# Editing a minibinder against an Actinomycetes AAA family ATPase

The starting design was a helical minibinder of 65 residues that rested its third and fourth helices against an AAA family ATPase from Actinomycetes. All structures and binding effects described here were predicted by computation, and none was measured.

Target sequence: MIVLSGRPGTGKTTIAREIARRLGACYLRVDAAETALARVGVEVGVGGYAVVHELAVSNLLLGSTVVVDAVNPVAEARASWRDAADRAEARLVNVETALPDPEEHRRRVESRTADIPGHVVPSWEDVEHGEWQPWDVQRDGDRLLVDTTDTASATAQVLDALRAGASPATTSGAGAPPSCSPARKA

Starting binder sequence: MLTDDEIDARIVAENPELFRRHPRLARHAAQLAAVRAANGGDSSRPLVRLQRRIFWRMQRRELAQ

Folding the sequences together gives this model.
Amino acid sequence: MIVLSGRPGTGKTTIAREIARRLGACYLRVDAAETALARVGVEVGVGGYAVVHELAVSNLLLGSTVVVDAVNPVAEARASWRDAADRAEARLVNVETALPDPEEHRRRVESRTADIPGHVVPSWEDVEHGEWQPWDVQRDGDRLLVDTTDTASATAQVLDALRAGASPATTSGAGAPPSCSPARKA
Amino acid sequence: MLTDDEIDARIVAENPELFRRHPRLARHAAQLAAVRAANGGDSSRPLVRLQRRIFWRMQRRELAQ
Repeated sequence: MIVLSGRPGTGKTTIAREIARRLGACYLRVDAAETALARVGVEVGVGGYAVVHELAVSNLLLGSTVVVDAVNPVAEARASWRDAADRAEARLVNVETALPDPEEHRRRVESRTADIPGHVVPSWEDVEHGEWQPWDVQRDGDRLLVDTTDTASATAQVLDALRAGASPATTSGAGAPPSCSPARKA
Repeated sequence: MLTDDEIDARIVAENPELFRRHPRLARHAAQLAAVRAANGGDSSRPLVRLQRRIFWRMQRRELAQ
């Protein structure tokens, strides 16, 4: 299970979709689940996380790769994906998207339009004042921190890291020429 | 000392007029109870803790109005 975490406007969704397309993965987006629940008159709460959690587990148990797209602003949200991965006996890979230039981050937030019917895109004030607990490896586990200034470069970095963490056992068996072995840590 | 479950239950039981006047807050309280039950009554589970965090944020916002 690959979980993309990051503040709104950091390019998280763009990267998550491209990774899912390239891997043939199941793409699950918490904002889409939350928008659907709100549109049918459900008070959302954790409902979007709960829906995506169960869908992720079901797909992982079928042997599918899953890409989760969520903000995950607090430790409780981040820990919920570890719970899901543990239930499915699946490997968890955390990716945090960051955009270091605050003016570019603001520009991206202010230029966004909704890509989900009925989704309310946050303002820069909402993003700036929104809760974000800094990532803590002891609390939240390891993550790949990617600079999303160039989203194509960030996507390539994530794909390279995923390939480096994959076992080559079935494709590099006896008698096959060895491929270049990337680092095992994601 | 009171557990988070005991605190939450006490707030709902002791403030019926608050929840009557704030139906969105009442729905979040009901969701917290439902999420707790779906997790075997284990309030240490991450989704239960997350729902409780959302409930407390909503309560602060409703009381500030």

Helix 4 supplied most of the nonpolar contact. Binder P46 lay against target A79, S80 and D83, L47 against A50, H53 and S80, and L50 among V46, Y49, E76 and A77. Binder H28, Q31, V35, Q51 and I54 lined the target loop from E43 to V46. Around these contacts, binder arginines paired with target acids: R24 and R27 with E43, R45 with D83, R49 and R53 with E76, and R53 and R57 with E131.

Each trial edited the best design so far, called the reference, and was compared with it.

## Trial 1: V12->L and L50->F

With V12->L and L50->F, predicted binding was essentially unchanged, and neither edit was kept. Position 12, in helix 1, had no steady target contact in either form. The larger F50 retained the leucine's partners and also reached target V74, while binder L47 traded target S80 for V46. The site evidently had room for an aromatic ring.

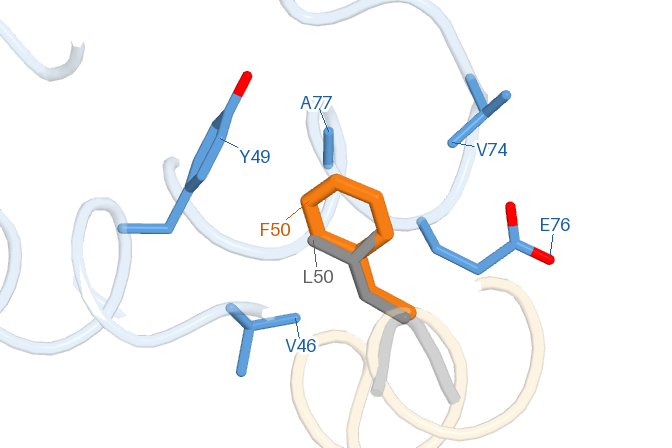
L50->F beside target V46, Y49, V74, E76 and A77, with the old side chain gray, the new one orange and target residues blue. Each close-up shows one of several predicted models, with close polar atoms joined by dashes; the discussion ignores those that don't recur across predictions.

## Trial 2: L47->D and L50->S

The pair L47->D and L50->S was computed to be strongly unfavorable and was discarded. The binder could no longer be placed reliably. Both leucines had covered largely nonpolar target surface, which a charged aspartate and a small polar serine would probably cover poorly.

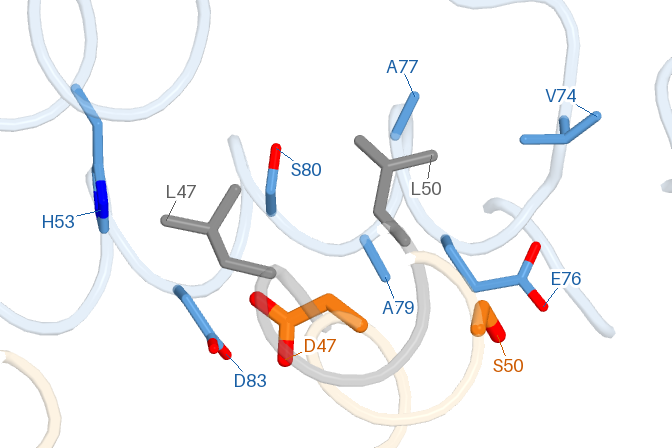
L47->D and L50->S, laid onto the reference pose, near target H53, V74, E76, A77 and S80.

## Trial 3: V35->F and L47->I

The modelled interface deteriorated after V35->F and L47->I, so the reference stood. In helix 3, F35 kept target V46 and added A50. The branched I47 held target S80 but exchanged A50 and H53 for V46 and Y49, and binder R45 came close to the like-charged target R87. Altered packing or repulsion could explain the loss.

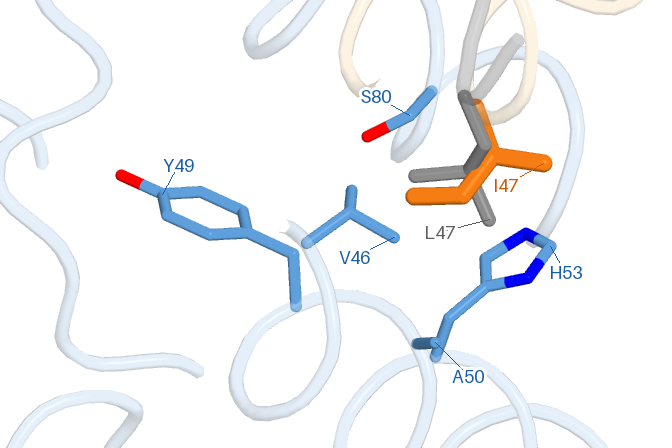
L47->I among target V46, Y49, A50, H53 and S80.

## Trial 4: R27->M and R53->Y

Together, R27->M and R53->Y were predicted to be harmless, but were not adopted. M27 still touched target E43 without a salt bridge. Y53 stayed against target V74 and replaced the bridges to E76 and E131 with packing and a hydrogen bond to E131. Binder R57 also lost its bridge to E131. The tyrosine's contacts may have partly offset the missing charge pairs.

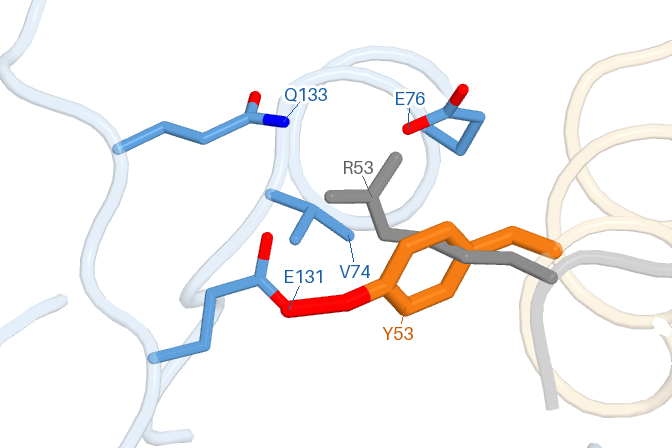
R53->Y with target V74, E76, E131 and Q133.

## Trial 5: Q31->D and L50->A

Predicted binding was greatly reduced by Q31->D and L50->A, and both were dropped. No dependable bound arrangement emerged. Q31 had hydrogen-bonded to the backbone of target E43, so aspartate would put one acid near another. Alanine would leave much of the leucine's space by target V46 and Y49 empty. Either change could have been responsible.

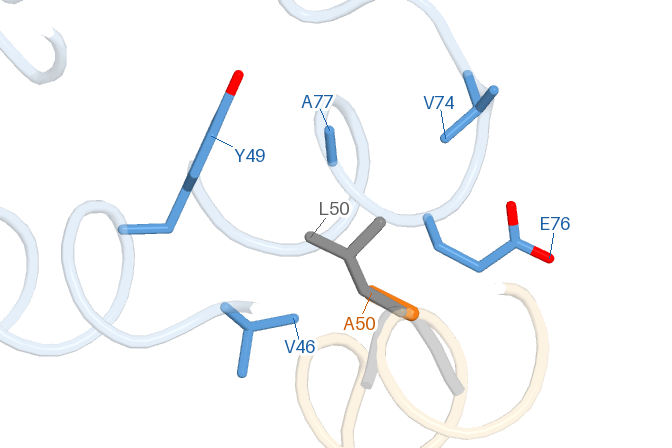
L50->A facing target V46, Y49, V74, E76 and A77.

## Trial 6: H28->K and L47->Q

The edits H28->K and L47->Q were predicted to be very harmful and were not retained. The binder's position became uncertain, leaving only the old contacts to interpret. H28 had rested on target E43, and L47 on A50, H53 and S80. As in trial 2, a polar residue at binder position 47 accompanied a large loss, suggesting a need for hydrocarbon there.

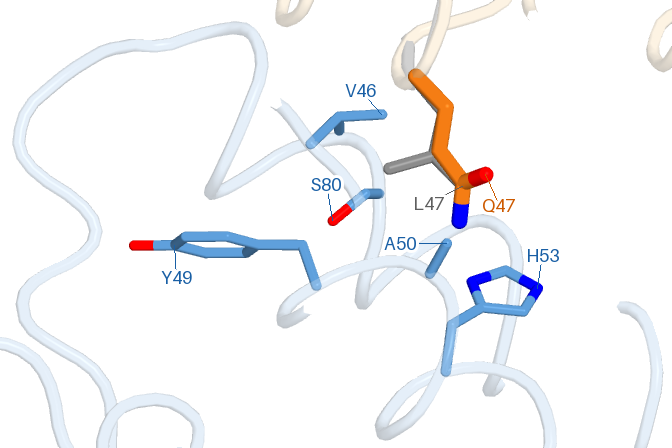
L47->Q near target V46, Y49, A50, H53 and S80.

## Trial 7: H28->A and Q51->M

Combining H28->A with Q51->M was computed to be roughly neutral, and the reference remained. A28 lost contact with target E43. M51 lay against target G45 and V46 but could not make the glutamine's hydrogen bond to the V46 backbone. Binder Q31 gained a bond to that backbone, perhaps compensating.

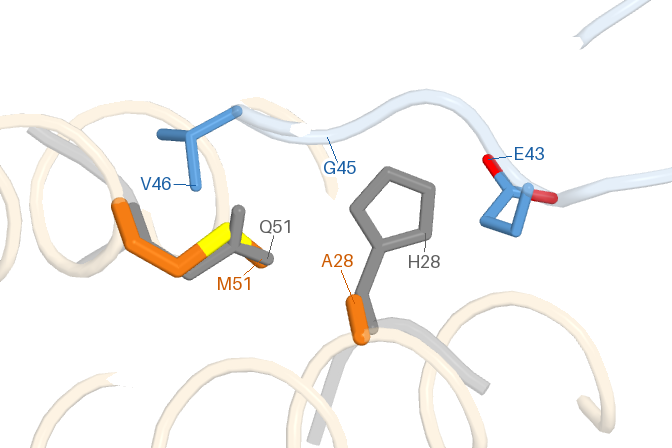
Q51->M and H28->A along target E43, G45 and V46.

## Trial 8: R24->N and R53->K

After R24->N and R53->K, predicted binding was reduced, and the pair was set aside. The short, neutral N24 lost both packing and charge pairing with target E43. K53 kept target V74 and the bridge to E131, but not the bridge to E76. Packing also lapsed between binder R27 and E43, and between binder I54 and target V46. A looser hold on both flanks was a plausible cause.

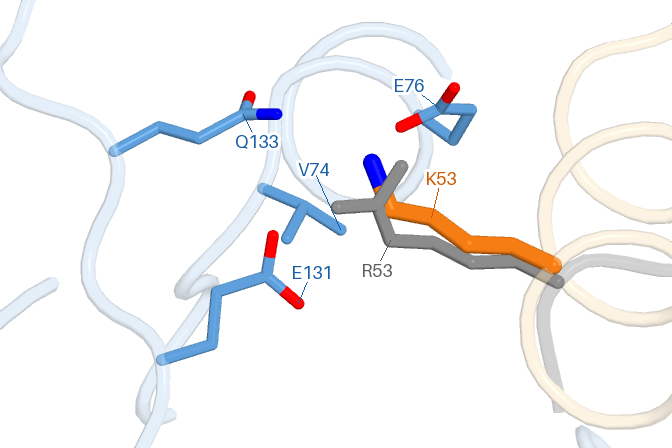
R53->K beside target V74, E76, E131 and Q133.

## Trial 9: L50->F and I54->L

The modelled interface fared about the same with L50->F and I54->L, which were not carried forward. F50 again reached target V74, and binder L47 again moved from target S80 to V46. L54 touched target G45 and V46 as isoleucine had, consistent with a swap between nonpolar residues of equal size.

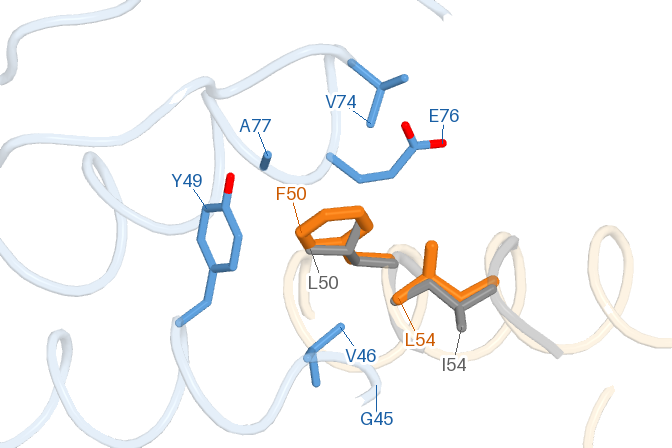
L50->F and I54->L against target G45, V46, Y49, V74, E76 and A77.

## Trial 10: L50->F and E62->Y

Predicted binding was improved by L50->F and E62->Y, and this variant became the reference. F50 added target V74 to the leucine's contacts, while binder I54 lost target V46. Position 62 had no steady target contact before or after. Since the earlier pairs containing F50 were neutral, the ring alone could not be credited, and the contacts did not explain the difference.

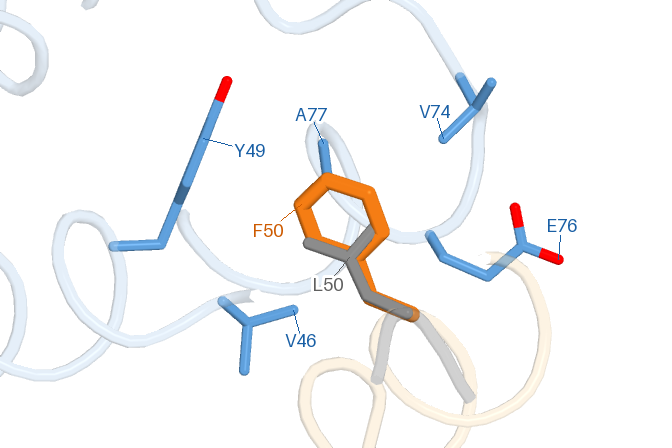
L50->F surrounded by target V46, Y49, V74, E76 and A77.

## Trial 11: Q51->I and R57->N

With Q51->I and R57->N, the modelled interface deteriorated sharply, and neither was kept. I51 touched target V46 but lacked the backbone hydrogen bond, and unlike in trial 7, no substitute bond appeared. N57 only grazed target E131, where arginine had packed and formed a salt bridge. Target G45 lost binder I54 and gained H28, while binder R45 approached target R87. The lost polar contacts and this repulsion may have acted together.

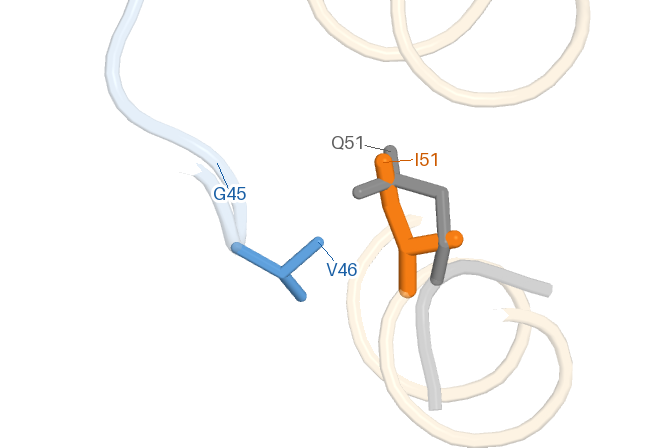
Q51->I next to target G45 and V46.

## Trial 12: R27->Y and R53->Y

Introducing R27->Y and R53->Y was computed to be unfavorable, leaving the reference in place. Y27 packed against target E43 and bonded to its backbone, but the salt bridge disappeared, as did binder Q31's bond to that backbone. Y53 again traded its bridges for packing and a hydrogen bond with target E131. Because Y53 was tolerated in trial 4, the loss might reflect Y27 or the changed reference.

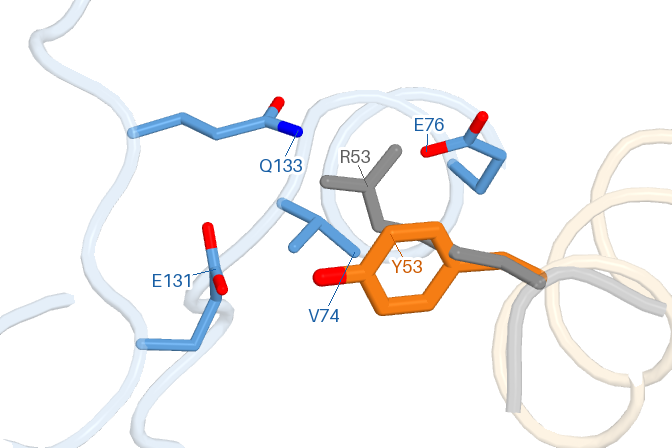
R53->Y near target V74, E76, E131 and Q133.

## Trial 13: R27->V and P46->E

The combination of R27->V and P46->E was predicted to be severely harmful and was discarded. The model gave no trustworthy placement. Valine removed a charge partner of target E43. Glutamate replaced a compact proline at the start of helix 4 and would bring negative charge toward target D83, a possible added cost.

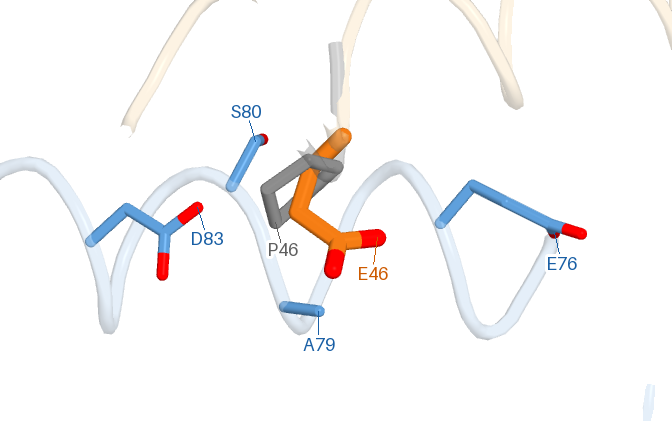
P46->E with target E76, A79, S80 and D83.

## Trial 14: R27->M and V35->F

Predicted binding was reduced with R27->M and V35->F, so both were left behind. M27 kept its packing against target E43 but lost the salt bridge, and F35 again extended from target V46 to A50. Both trials containing F35 had now lost ground, hinting that the ring was too bulky, although neither tested it alone.

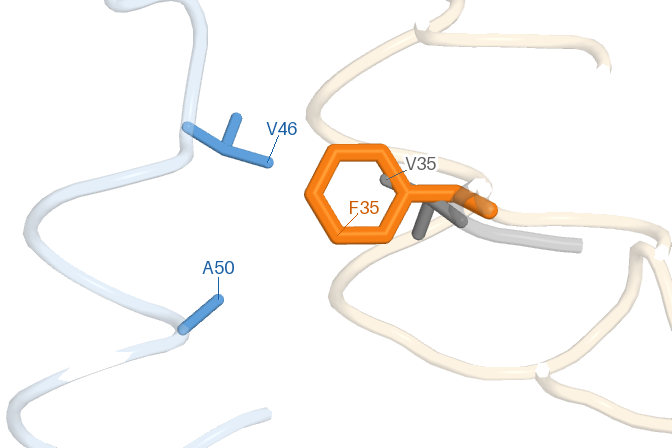
V35->F beside target V46 and A50.

## Trial 15: R27->M and P46->I

The edits R27->M and P46->I were computed to be highly unfavorable and were not adopted. The binder's placement was again unreliable. M27 had allowed a defined complex in trials 4 and 14, which pointed toward position 46. Since nonpolar isoleucine and charged glutamate both accompanied large losses, proline's shape against target A79, S80 and D83, or its backbone rigidity, probably mattered.

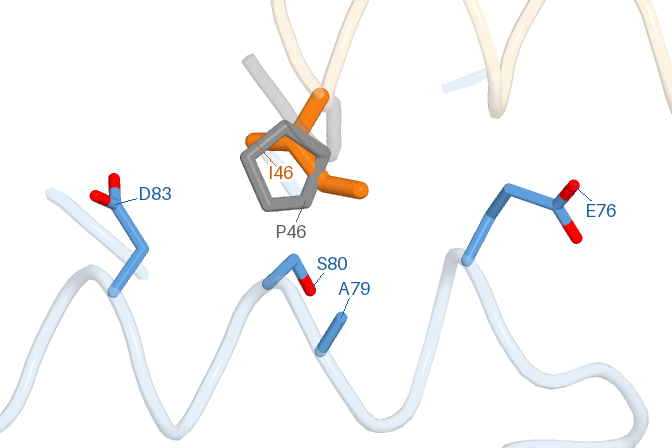
P46->I facing target E76, A79, S80 and D83.

## Trial 16: Q31->L and L63->A

The modelled interface improved with Q31->L and L63->A, and both entered the reference. L31 gave up the hydrogen bond to the backbone of target E43 and only brushed E43, V44, G45 and V46. Position 63 made no lasting target contact as either residue. Leucine might stabilize helix 3 or be easier to shield from water, but the contacts offered no clear explanation.

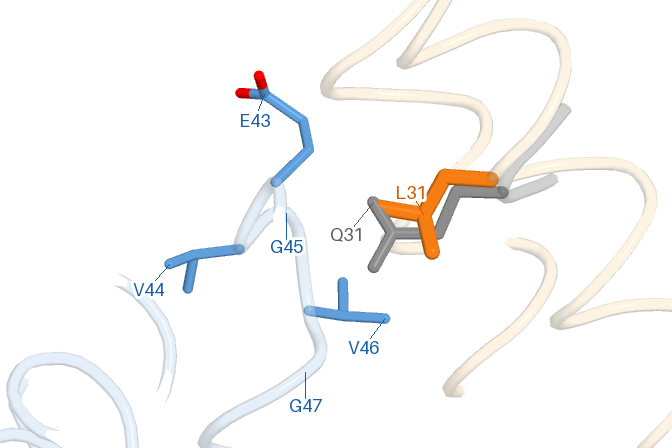
Q31->L along target E43, V44, G45, V46 and G47.

## Trial 17: M1->V and I54->L

Making M1->V and I54->L left predicted binding about unchanged, and the reference was retained. The binder's first residue had no steady contact in either form. L54 rested on target G45 just as I54 had, again suggesting that either branching pattern fitted.

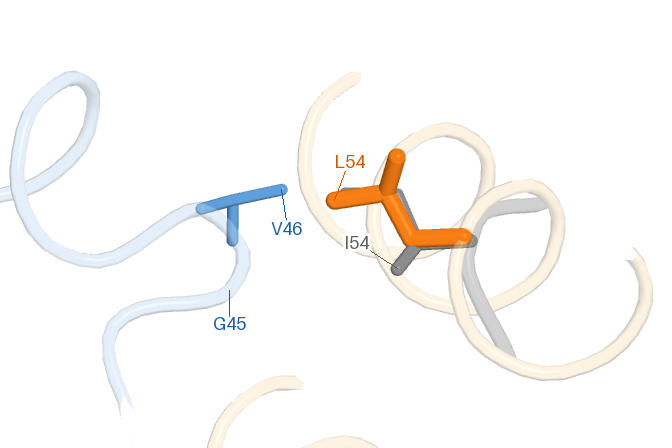
I54->L next to target G45 and V46.

## Trial 18: R49->K and R57->N

The pair R49->K and R57->N was predicted to be harmless but was not kept. In this reference R49 only packed against target E76, and lysine did the same. N57 gave up the salt bridge and nearly all contact with target E131. That bridge thus seemed dispensable here, suggesting that the loss in trial 11 involved Q51->I or the different background.

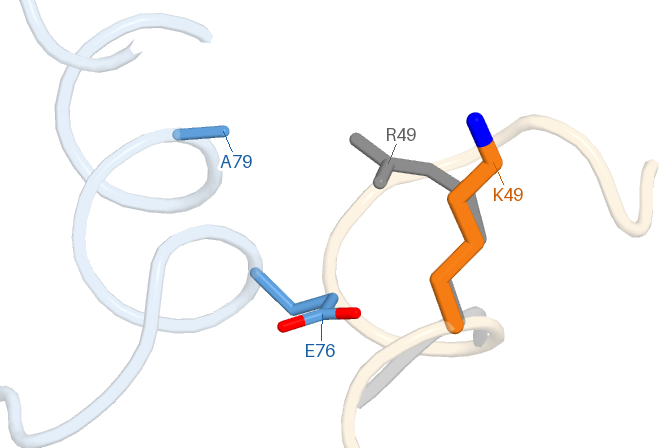
R49->K beside target E76 and A79.

## The final design

The best design came from trial 16 and carried Q31->L, L50->F, E62->Y and L63->A. Its predicted binding was greatly improved over the start, and its interface was modelled with confidence.

Final binder sequence: MLTDDEIDARIVAENPELFRRHPRLARHAALLAAVRAANGGDSSRPLVRFQRRIFWRMQRRYAAQ

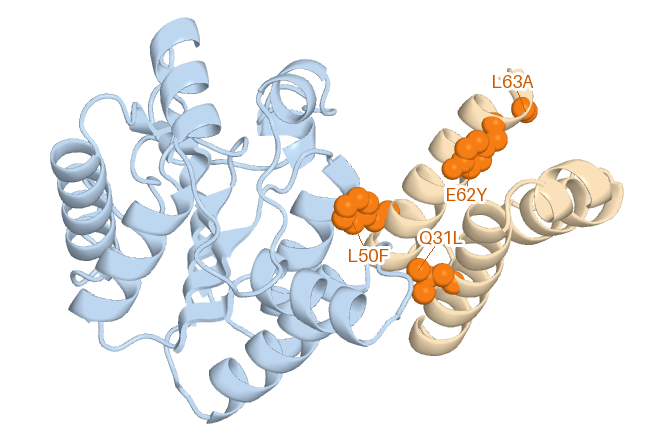
The final complex, with the target pale blue, the binder pale orange and side chains that differ from the start as orange spheres.

## What the predictions favor

For this target, the predictions favored a nonpolar core on binder helix 4: proline at 46 against target A79, S80 and D83, leucine at 47 against A50 and H53, and a large hydrophobic residue at 50, where phenylalanine spanned V46, Y49, V74, E76 and A77. Along the target's E43 to V46 loop, they favored a small V35 and accepted leucine at 31, glutamine or methionine at 51, and isoleucine or leucine at 54.

At the acidic rim, the best design kept binder R24 and R27 on target E43, R45 on D83, and R53 and R57 on E131, although some of these bridges could be spared. Binder Y62 and A63 accompanied gains without steady target contact.

The changes to avoid were replacement of P46, polar residues at 47 and small residues at 50. D31, F35, I51 and the N24 and K53 pair also accompanied predicted losses. Because every trial paired its edits, these preferences for single positions remain inferences.